# Substitutions in an antibody Fv directed at TusA

The target is TusA, a small bacterial sulfurtransferase.

Target sequence: MRTVDARGLSCPEPVILTKKALEAGESMYQILVDNPTAKENVTRFATHQGYKVSYKEESEDYILTLKK

The site centres on the target loop from Ala6 to Cys11 and the strand leading into it, which carries Thr3 and Asp5. Nearby, the target presents the hydrophobic side chains of Leu17, Leu32, Pro36 and Ile63, and an acidic stretch from Glu57 to Asp61.

The binder is an antibody Fv, numbered sequentially along each chain. Its residues are marked heavy-chain or light-chain.

Starting design: VH: QVQLVQSGAEVKKPGSSVKVSCKASGGTNTLSVASWVRQAPGQGLEYLGWINVSYGIPKYNEKFKGRVTITADKSTSTAYMELSSLRSEDTAVYYCARPIFNIITGSSGNYWGQGTMVTVSS VL: DVVMTQSPLSLPVTLGQPASISCRSSQSLRDSPDYQALYWFQQRPGQSPRRLIYKASKLDSGVPDRFSGSGSGTDFTLKISRVEAEDVGVYYCMQKLEGSYTFGQGTKLEIK

In silico complex, binder last:
Amino acid sequence: MRTVDARGLSCPEPVILTKKALEAGESMYQILVDNPTAKENVTRFATHQGYKVSYKEESEDYILTLKK
Amino acid sequence: QVQLVQSGAEVKKPGSSVKVSCKASGGTNTLSVASWVRQAPGQGLEYLGWINVSYGIPKYNEKFKGRVTITADKSTSTAYMELSSLRSEDTAVYYCARPIFNIITGSSGNYWGQGTMVTVSS
Amino acid sequence: DVVMTQSPLSLPVTLGQPASISCRSSQSLRDSPDYQALYWFQQRPGQSPRRLIYKASKLDSGVPDRFSGSGSGTDFTLKISRVEAEDVGVYYCMQKLEGSYTFGQGTKLEIK
Repeated sequence: MRTVDARGLSCPEPVILTKKALEAGESMYQILVDNPTAKENVTRFATHQGYKVSYKEESEDYILTLKK
Repeated sequence: QVQLVQSGAEVKKPGSSVKVSCKASGGTNTLSVASWVRQAPGQGLEYLGWINVSYGIPKYNEKFKGRVTITADKSTSTAYMELSSLRSEDTAVYYCARPIFNIITGSSGNYWGQGTMVTVSS
Repeated sequence: DVVMTQSPLSLPVTLGQPASISCRSSQSLRDSPDYQALYWFQQRPGQSPRRLIYKASKLDSGVPDRFSGSGSGTDFTLKISRVEAEDVGVYYCMQKLEGSYTFGQGTKLEIK
């Protein structure tokens, strides 16, 4: 499972980094973001790429799991 | 557990530069953001900027207009803040702060370094 | 730029009594329906700052439950239900909207 730690970053960086990571073609990824806009944008992008997206909150962070 | 250790106090002349380091030590699997905050004597807190340590992408407080440079060395878990064209008004304690998240244990925290006194005097 | 204004700037309190600190922002800190980008920090004498509250109302790990945060939009409050001697220090609010992070001026809490 690959982890993309995009905390501290704002639009468009979290989606750009996620897109690059998805080029590896793995079935499962974990994406870390620290704001709801990034959570929503990464979720939308990954869903359009065919992943099922879940998340949980840890303190101020969002931990997204991308799974095919 | 996690400690943020900053470099030592510095005395600088106006017009020079200072570079403060912030090293994370302890058993953490994930270091994400290093933030820099300063506090002039008797004054409040002021953000300078931050950096995503994993990708080396900084963000700056516009007030400093290119005088601040924030960098990171992922291999040593160290962040740096360099302030150039120093003025007497830059005399302050400089703090680093880092959110810590351990993916394996699920634990998290927000940690601050001990502070670095930078004195700018002629 | 988002301006953060705290009141009072000096807050003498009797031990065991409640304390309340107000923070107002020059624009709404609501980043989403369920997210207020407002944070509270404590700085004890001679120490580095410590985060107490994130997202306006959520306590950080290890923060005593006598601390609470409330508010939304532009008006926020930090409360201490019963002040203890260890609560002496300066309290700061901070906004964390994308592209701009600023602190309030601080409120010095003292035991009278």

All structures and outcomes here are a model's predictions, untested by experiment. Each candidate is compared with the parent, meaning the best design so far.

1. Heavy-chain S32L + light-chain Y54H is predicted to impair binding severely. In the parent, heavy-chain Ser32 in CDR-H1 lies against target Asp5 and Arg7 and hydrogen-bonds to the arginine, while light-chain Tyr54, a framework residue, rests on target Ser59 and Glu60. The candidate cannot be placed reliably on the target. Leucine adds bulk and removes a hydroxyl, and histidine offers a smaller ring, but their effects cannot be separated. The parent is kept.

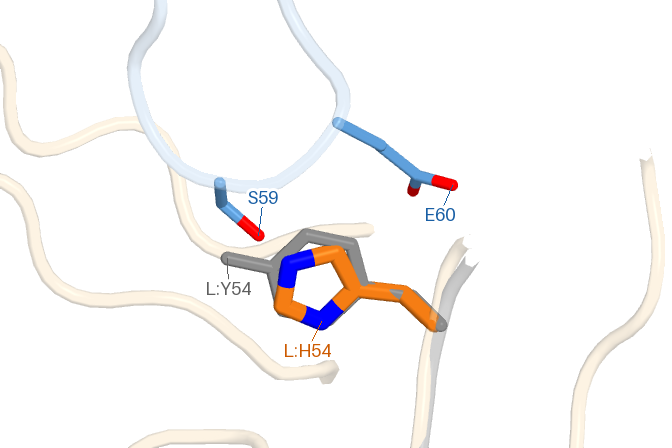
Light-chain Y54H, laid onto the parent's pose beside target Ser59 and Glu60, with the old side chain gray, the new one orange and target residues blue. Here and below, any dashes link polar atoms that lie close in one sampled model; the description keeps to bonds found in a majority of the models.

2. With heavy-chain Y55R, predicted binding is reduced. This CDR-H2 tyrosine leans on Leu17 in a target helix, and with arginine the model finds no dependable binding arrangement. A charged group is probably a poor replacement for a ring that covers a hydrophobic side chain. The tyrosine stays.

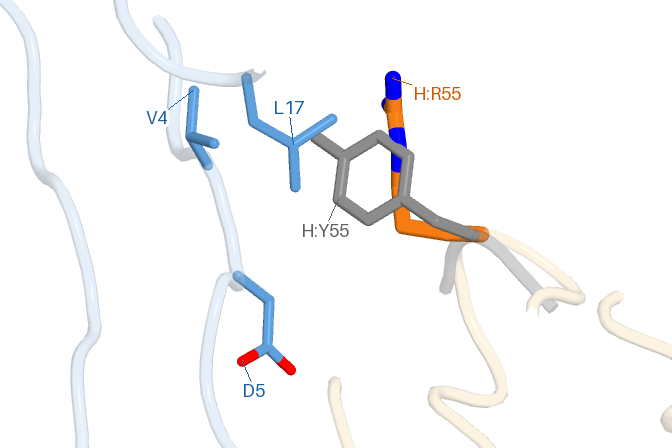
Heavy-chain Y55R with target Val4, Asp5 and Leu17.

3. Heavy-chain S32R makes the Fv far less likely to bind, by the model. No trustworthy complex emerges once the serine beside target Asp5 and Arg7 is replaced, so a change at this position alone can upset the interface. The likely explanation is limited room, perhaps compounded by repulsion from target Arg7. The substitution is dropped.

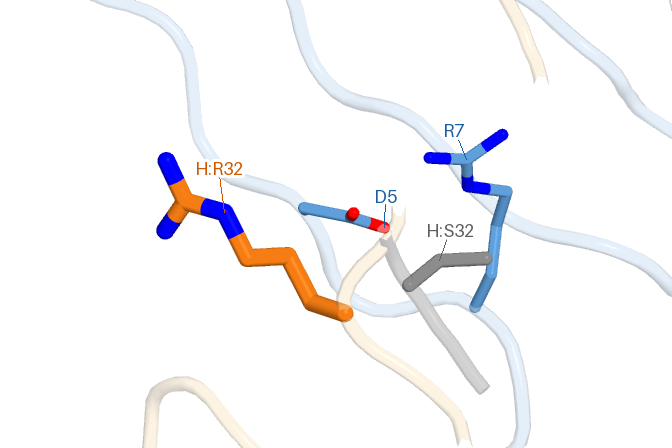
Heavy-chain S32R with target Asp5 and Arg7.

4. Heavy-chain S54R is predicted to diminish binding. The parent's serine, in CDR-H2, only grazes target Asp5. An arginine might seem a natural partner for that aspartate, yet the candidate has no reliably modelled position on the target. The slight original contact does not explain the loss, and the parent stands.

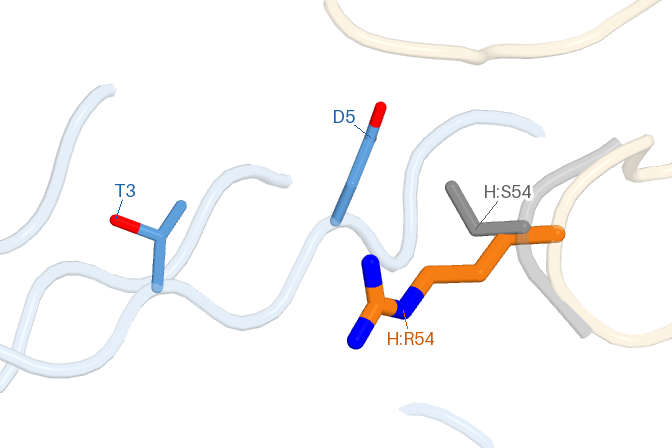
Heavy-chain S54R with target Thr3 and Asp5.

5. Heavy-chain L31V is predicted to improve binding greatly. Leucine at this CDR-H1 position hardly meets target Asp5, whereas valine settles against it and makes a backbone hydrogen bond to target Arg7. Heavy-chain Ser32 also gains a backbone hydrogen bond to target Asp5, and heavy-chain Ile103 reaches target Thr3. Valine's side chain cannot hydrogen-bond, so the benefit probably comes from how the loop seats its backbone against the target. This candidate becomes the parent.

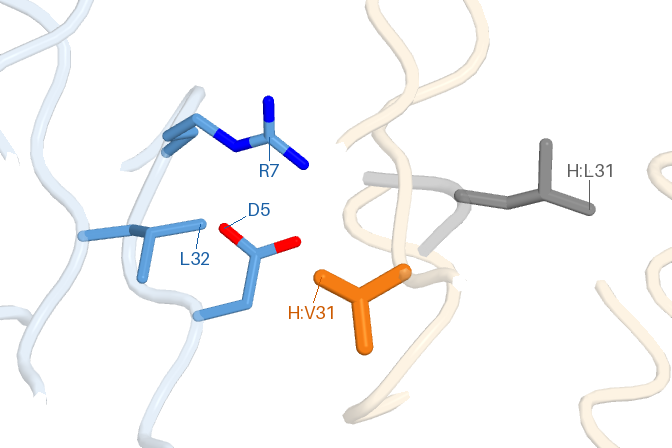
Heavy-chain L31V with target Asp5, Arg7 and Leu32.

6. Heavy-chain F101W + light-chain D31S is predicted to be very harmful. In CDR-H3, tryptophan covers target Gln30, Leu32 and Ile63 as phenylalanine does, and in CDR-L1 serine is as marginal to target Pro36 as aspartate. Despite some gains elsewhere, heavy-chain Val31 loses its contacts with target Asp5 and Arg7, and heavy-chain Ser32 loses its backbone hydrogen bond. The larger ring may displace CDR-H1, although neither substitution is tested alone. Both are discarded.

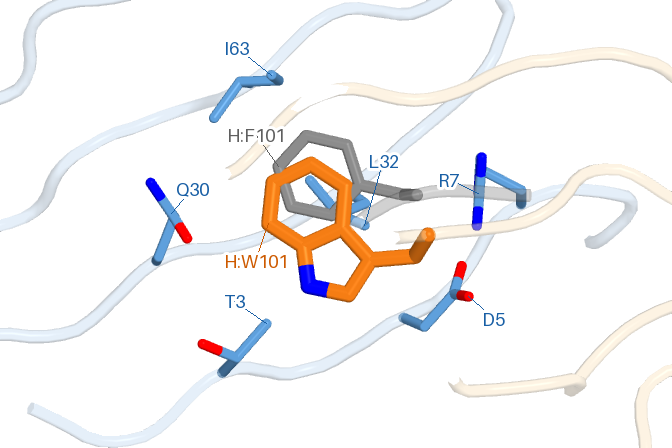
Heavy-chain F101W with target residues including Gln30, Leu32 and Ile63.

7. For heavy-chain S107T + light-chain Y101R, predicted binding is improved. The CDR-H3 threonine, like the serine, only brushes target Glu58, and neither tyrosine nor arginine at the CDR-L3 position makes a lasting target contact. Elsewhere, a backbone hydrogen bond to target Arg7 passes from heavy-chain Val31 to heavy-chain Thr30, and contact with target Leu17 passes from heavy-chain Tyr55 to heavy-chain Ser54. These exchanges do not clearly account for the gain. Both substitutions are carried forward.

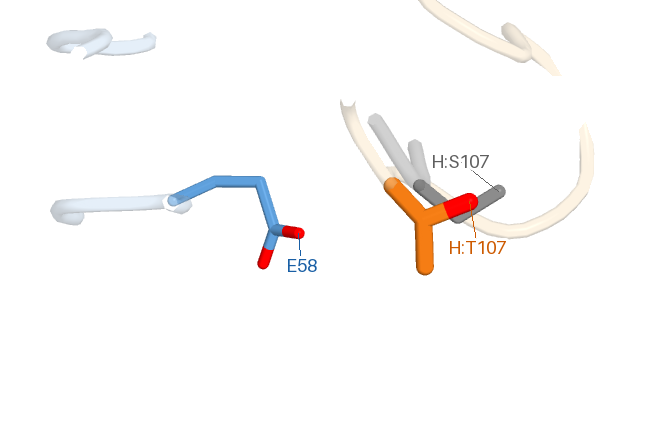
Heavy-chain S107T with target Glu58.

8. Heavy-chain P99R + T107S leaves predicted binding about the same. Heavy-chain Pro99 in CDR-H3 sits against target Arg7. Its replacement forms salt bridges with target Asp34, Glu60 and Asp61, but also brings a positive charge close to target Arg7, which may offset the attraction. The restored serine makes no consistent contact, and the CDR-H1 contacts shift again. New salt bridges evidently do not guarantee a better candidate, and the parent is retained.

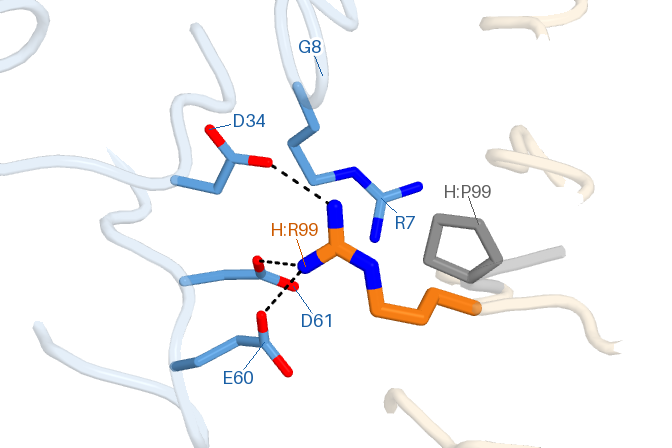
Heavy-chain P99R with target Arg7, Gly8, Asp34, Glu60 and Asp61.

9. Heavy-chain I100V is predicted to be harmless, with no real gain. Either side chain at this CDR-H3 position makes only glancing contact with target Arg7, so the carbon removed appears to contribute little to the interface. Isoleucine remains.

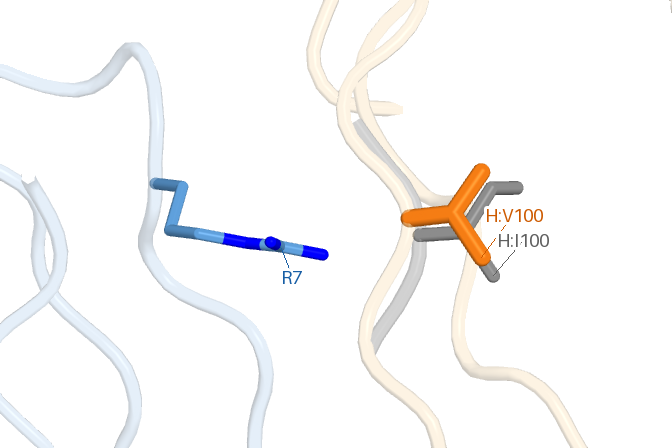
Heavy-chain I100V with target Arg7.

10. Heavy-chain P99N + light-chain D31L is predicted to boost binding. Where proline simply rests against target Arg7, asparagine makes a backbone hydrogen bond to it and also hydrogen-bonds to target Glu60. A neutral amide plausibly suits a place between opposite charges. The light-chain leucine lies against target Pro36, a nonpolar partner that the parent's aspartate does not steadily reach. Heavy-chain Val31 and Tyr55 recover their earlier contacts, while heavy-chain Thr30 and Ser32 give some up. Either substitution or both may be responsible, and the pair enters the parent.

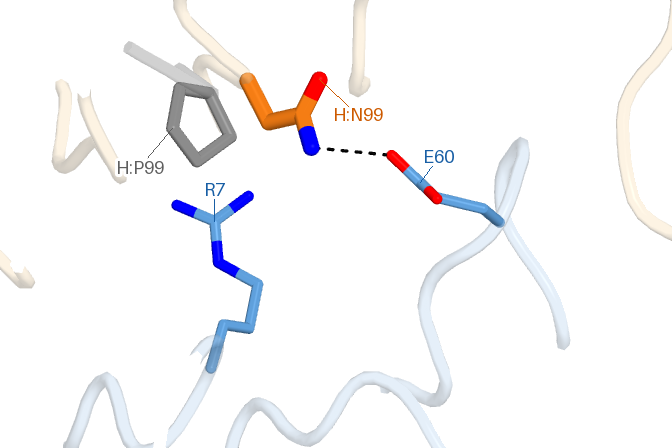
Heavy-chain P99N with target Arg7 and Glu60.

11. With heavy-chain W50N + light-chain E98I, predicted binding is essentially unchanged. The CDR-H2 tryptophan covers target Gly8 and hydrogen-bonds to its backbone, whereas asparagine scarcely reaches it. The CDR-L3 glutamate touches target Ser10 and bonds to the backbone of target Cys11, whereas isoleucine meets target Asn35. The lost interactions may be dispensable, or the new contact may compensate for them. Neither substitution is adopted.

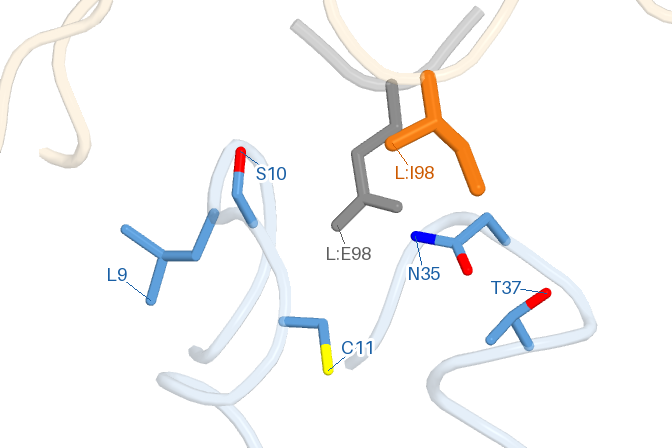
Light-chain E98I with target residues including Ser10, Cys11 and Asn35.

12. The candidate carrying heavy-chain V31D + N52W is much less likely to bind, by the model. Aspartate loses valine's backbone hydrogen bond to target Arg7 and keeps little contact with target Asp5, possibly because like charges repel. In CDR-H2, heavy-chain Asn52 bonds to the backbone of target Asp5 and Arg7, while tryptophan shifts that bonding to target Arg7 and Gly8. Heavy-chain Val33, Trp50 and Ile57 also lose contacts with this target loop, which suggests crowding. The blame cannot be divided, and the parent is kept.

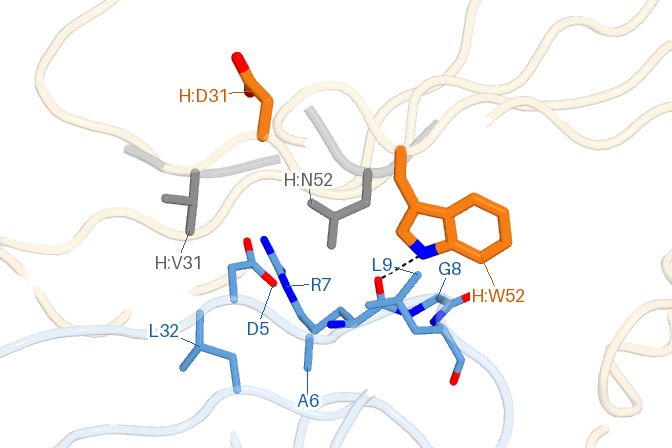
Heavy-chain V31D + N52W with target Asp5 through Leu9 and Leu32.

13. Heavy-chain S54W + T107H is predicted neither to improve nor to impair binding. Like the residues they replace, tryptophan only skims target Asp5 and histidine only skims target Glu58. Heavy-chain Lys59 gains a salt bridge to target Glu13, while heavy-chain Asn99 loses its backbone hydrogen bond. Since tryptophan is tolerated here, bulk alone is unlikely to explain the result for heavy-chain S54R. The parent stays as it is.

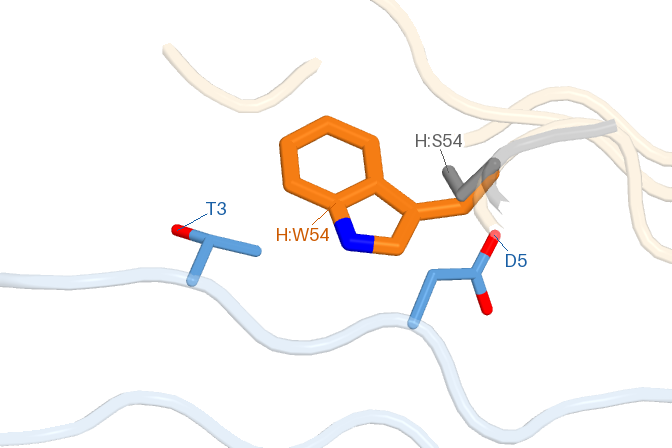
Heavy-chain S54W with target Thr3 and Asp5.

14. Heavy-chain T107R has little effect on predicted binding. Arginine remains at the fringe of target Glu58, as threonine does, and forms no salt bridge. An opposite charge nearby seems to offer little unless the groups actually meet. Threonine is retained.

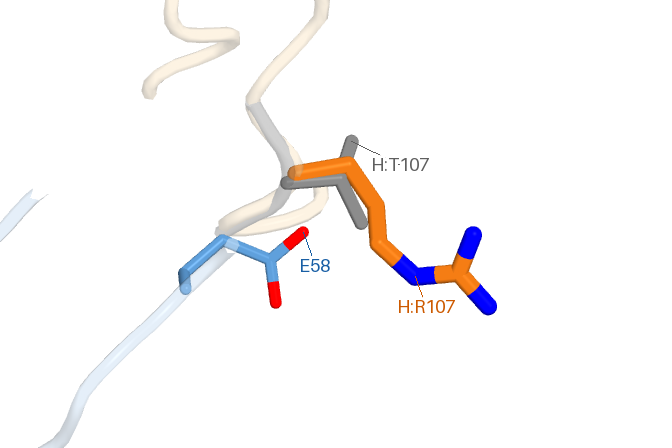
Heavy-chain T107R with target Glu58.

15. Heavy-chain S32T is predicted to be neutral. In this parent the serine only lightly touches target Asp5 and Arg7, and threonine does likewise. Contact with target Leu9 moves from heavy-chain Asn52 and Ile57 to heavy-chain Tyr55. Together with the earlier leucine and arginine candidates, this suggests a position suited to small side chains, although the parents differ. Serine stays.

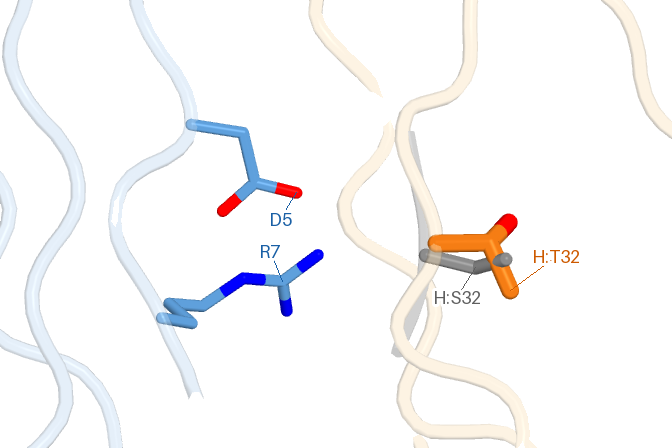
Heavy-chain S32T with target Asp5 and Arg7.

16. Heavy-chain V31H + Y55M is about as likely to bind as the parent, by the model. Histidine preserves valine's contact with target Asp5 and the backbone hydrogen bond to target Arg7, so small size is probably not the whole of valine's advantage over leucine. Methionine gives up tyrosine's contact with target Asp5 but still covers target Leu17, consistent with a preference for nonpolar surface there. Neither substitution is carried forward.

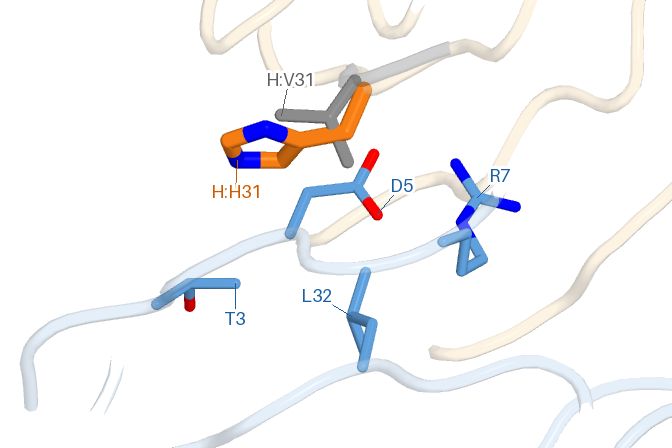
Heavy-chain V31H with target Thr3, Asp5, Arg7 and Leu32.

The best design overall is candidate 10, which carries heavy-chain L31V + P99N + S107T and light-chain D31L + Y101R. Its interface is modelled with confidence, and its predicted binding is far better than that of the starting design.

Final design: VH: QVQLVQSGAEVKKPGSSVKVSCKASGGTNTVSVASWVRQAPGQGLEYLGWINVSYGIPKYNEKFKGRVTITADKSTSTAYMELSSLRSEDTAVYYCARNIFNIITGTSGNYWGQGTMVTVSS VL: DVVMTQSPLSLPVTLGQPASISCRSSQSLRLSPDYQALYWFQQRPGQSPRRLIYKASKLDSGVPDRFSGSGSGTDFTLKISRVEAEDVGVYYCMQKLEGSRTFGQGTKLEIK

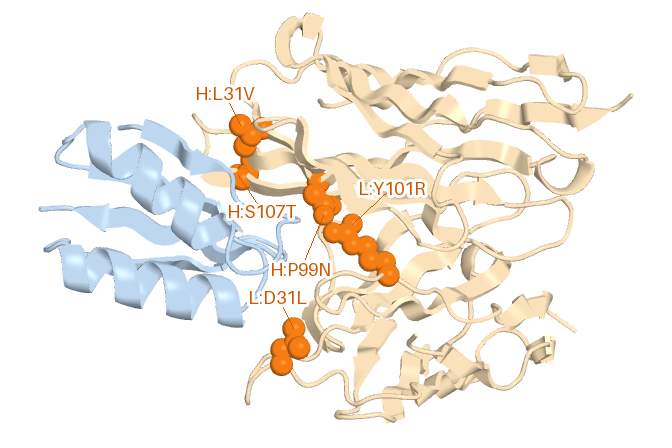
The final complex, with the target pale blue, the binder pale orange and the side chains that differ from the start as orange spheres.

Against TusA, the predictions favor a binder that hydrogen-bonds closely along target Asp5 to Gly8. The clearest single gain is valine at heavy-chain position 31, where histidine also appears acceptable. Around it, the favored arrangement has serine or threonine at heavy-chain position 32, heavy-chain Asn52 against the target backbone, and neutral heavy-chain Asn99 between target Arg7 and Glu60.

Nonpolar contacts surround this centre: heavy-chain Phe101 on target Leu32 and Ile63, tyrosine or methionine at heavy-chain position 55 on target Leu17, and light-chain Leu31 on target Pro36. At the acidic stretch, light-chain Tyr54 lies against target Glu60, light-chain Arg51 and Lys96 form salt bridges with it, and light-chain Lys55 pairs with target Glu57, although no candidate tests these basic residues. Heavy-chain positions 100 and 107 appear more forgiving.

The predictions disfavor arginine at heavy-chain positions 32, 54 and 55, despite the many acidic residues at the site. With less certainty, because each comes paired with another substitution, they also disfavor heavy-chain Asp31, Leu32, Trp52 and Trp101, and light-chain Ser31 and His54. Overall, they reward close backbone fit and well-placed neutral side chains more consistently than added charge or bulk.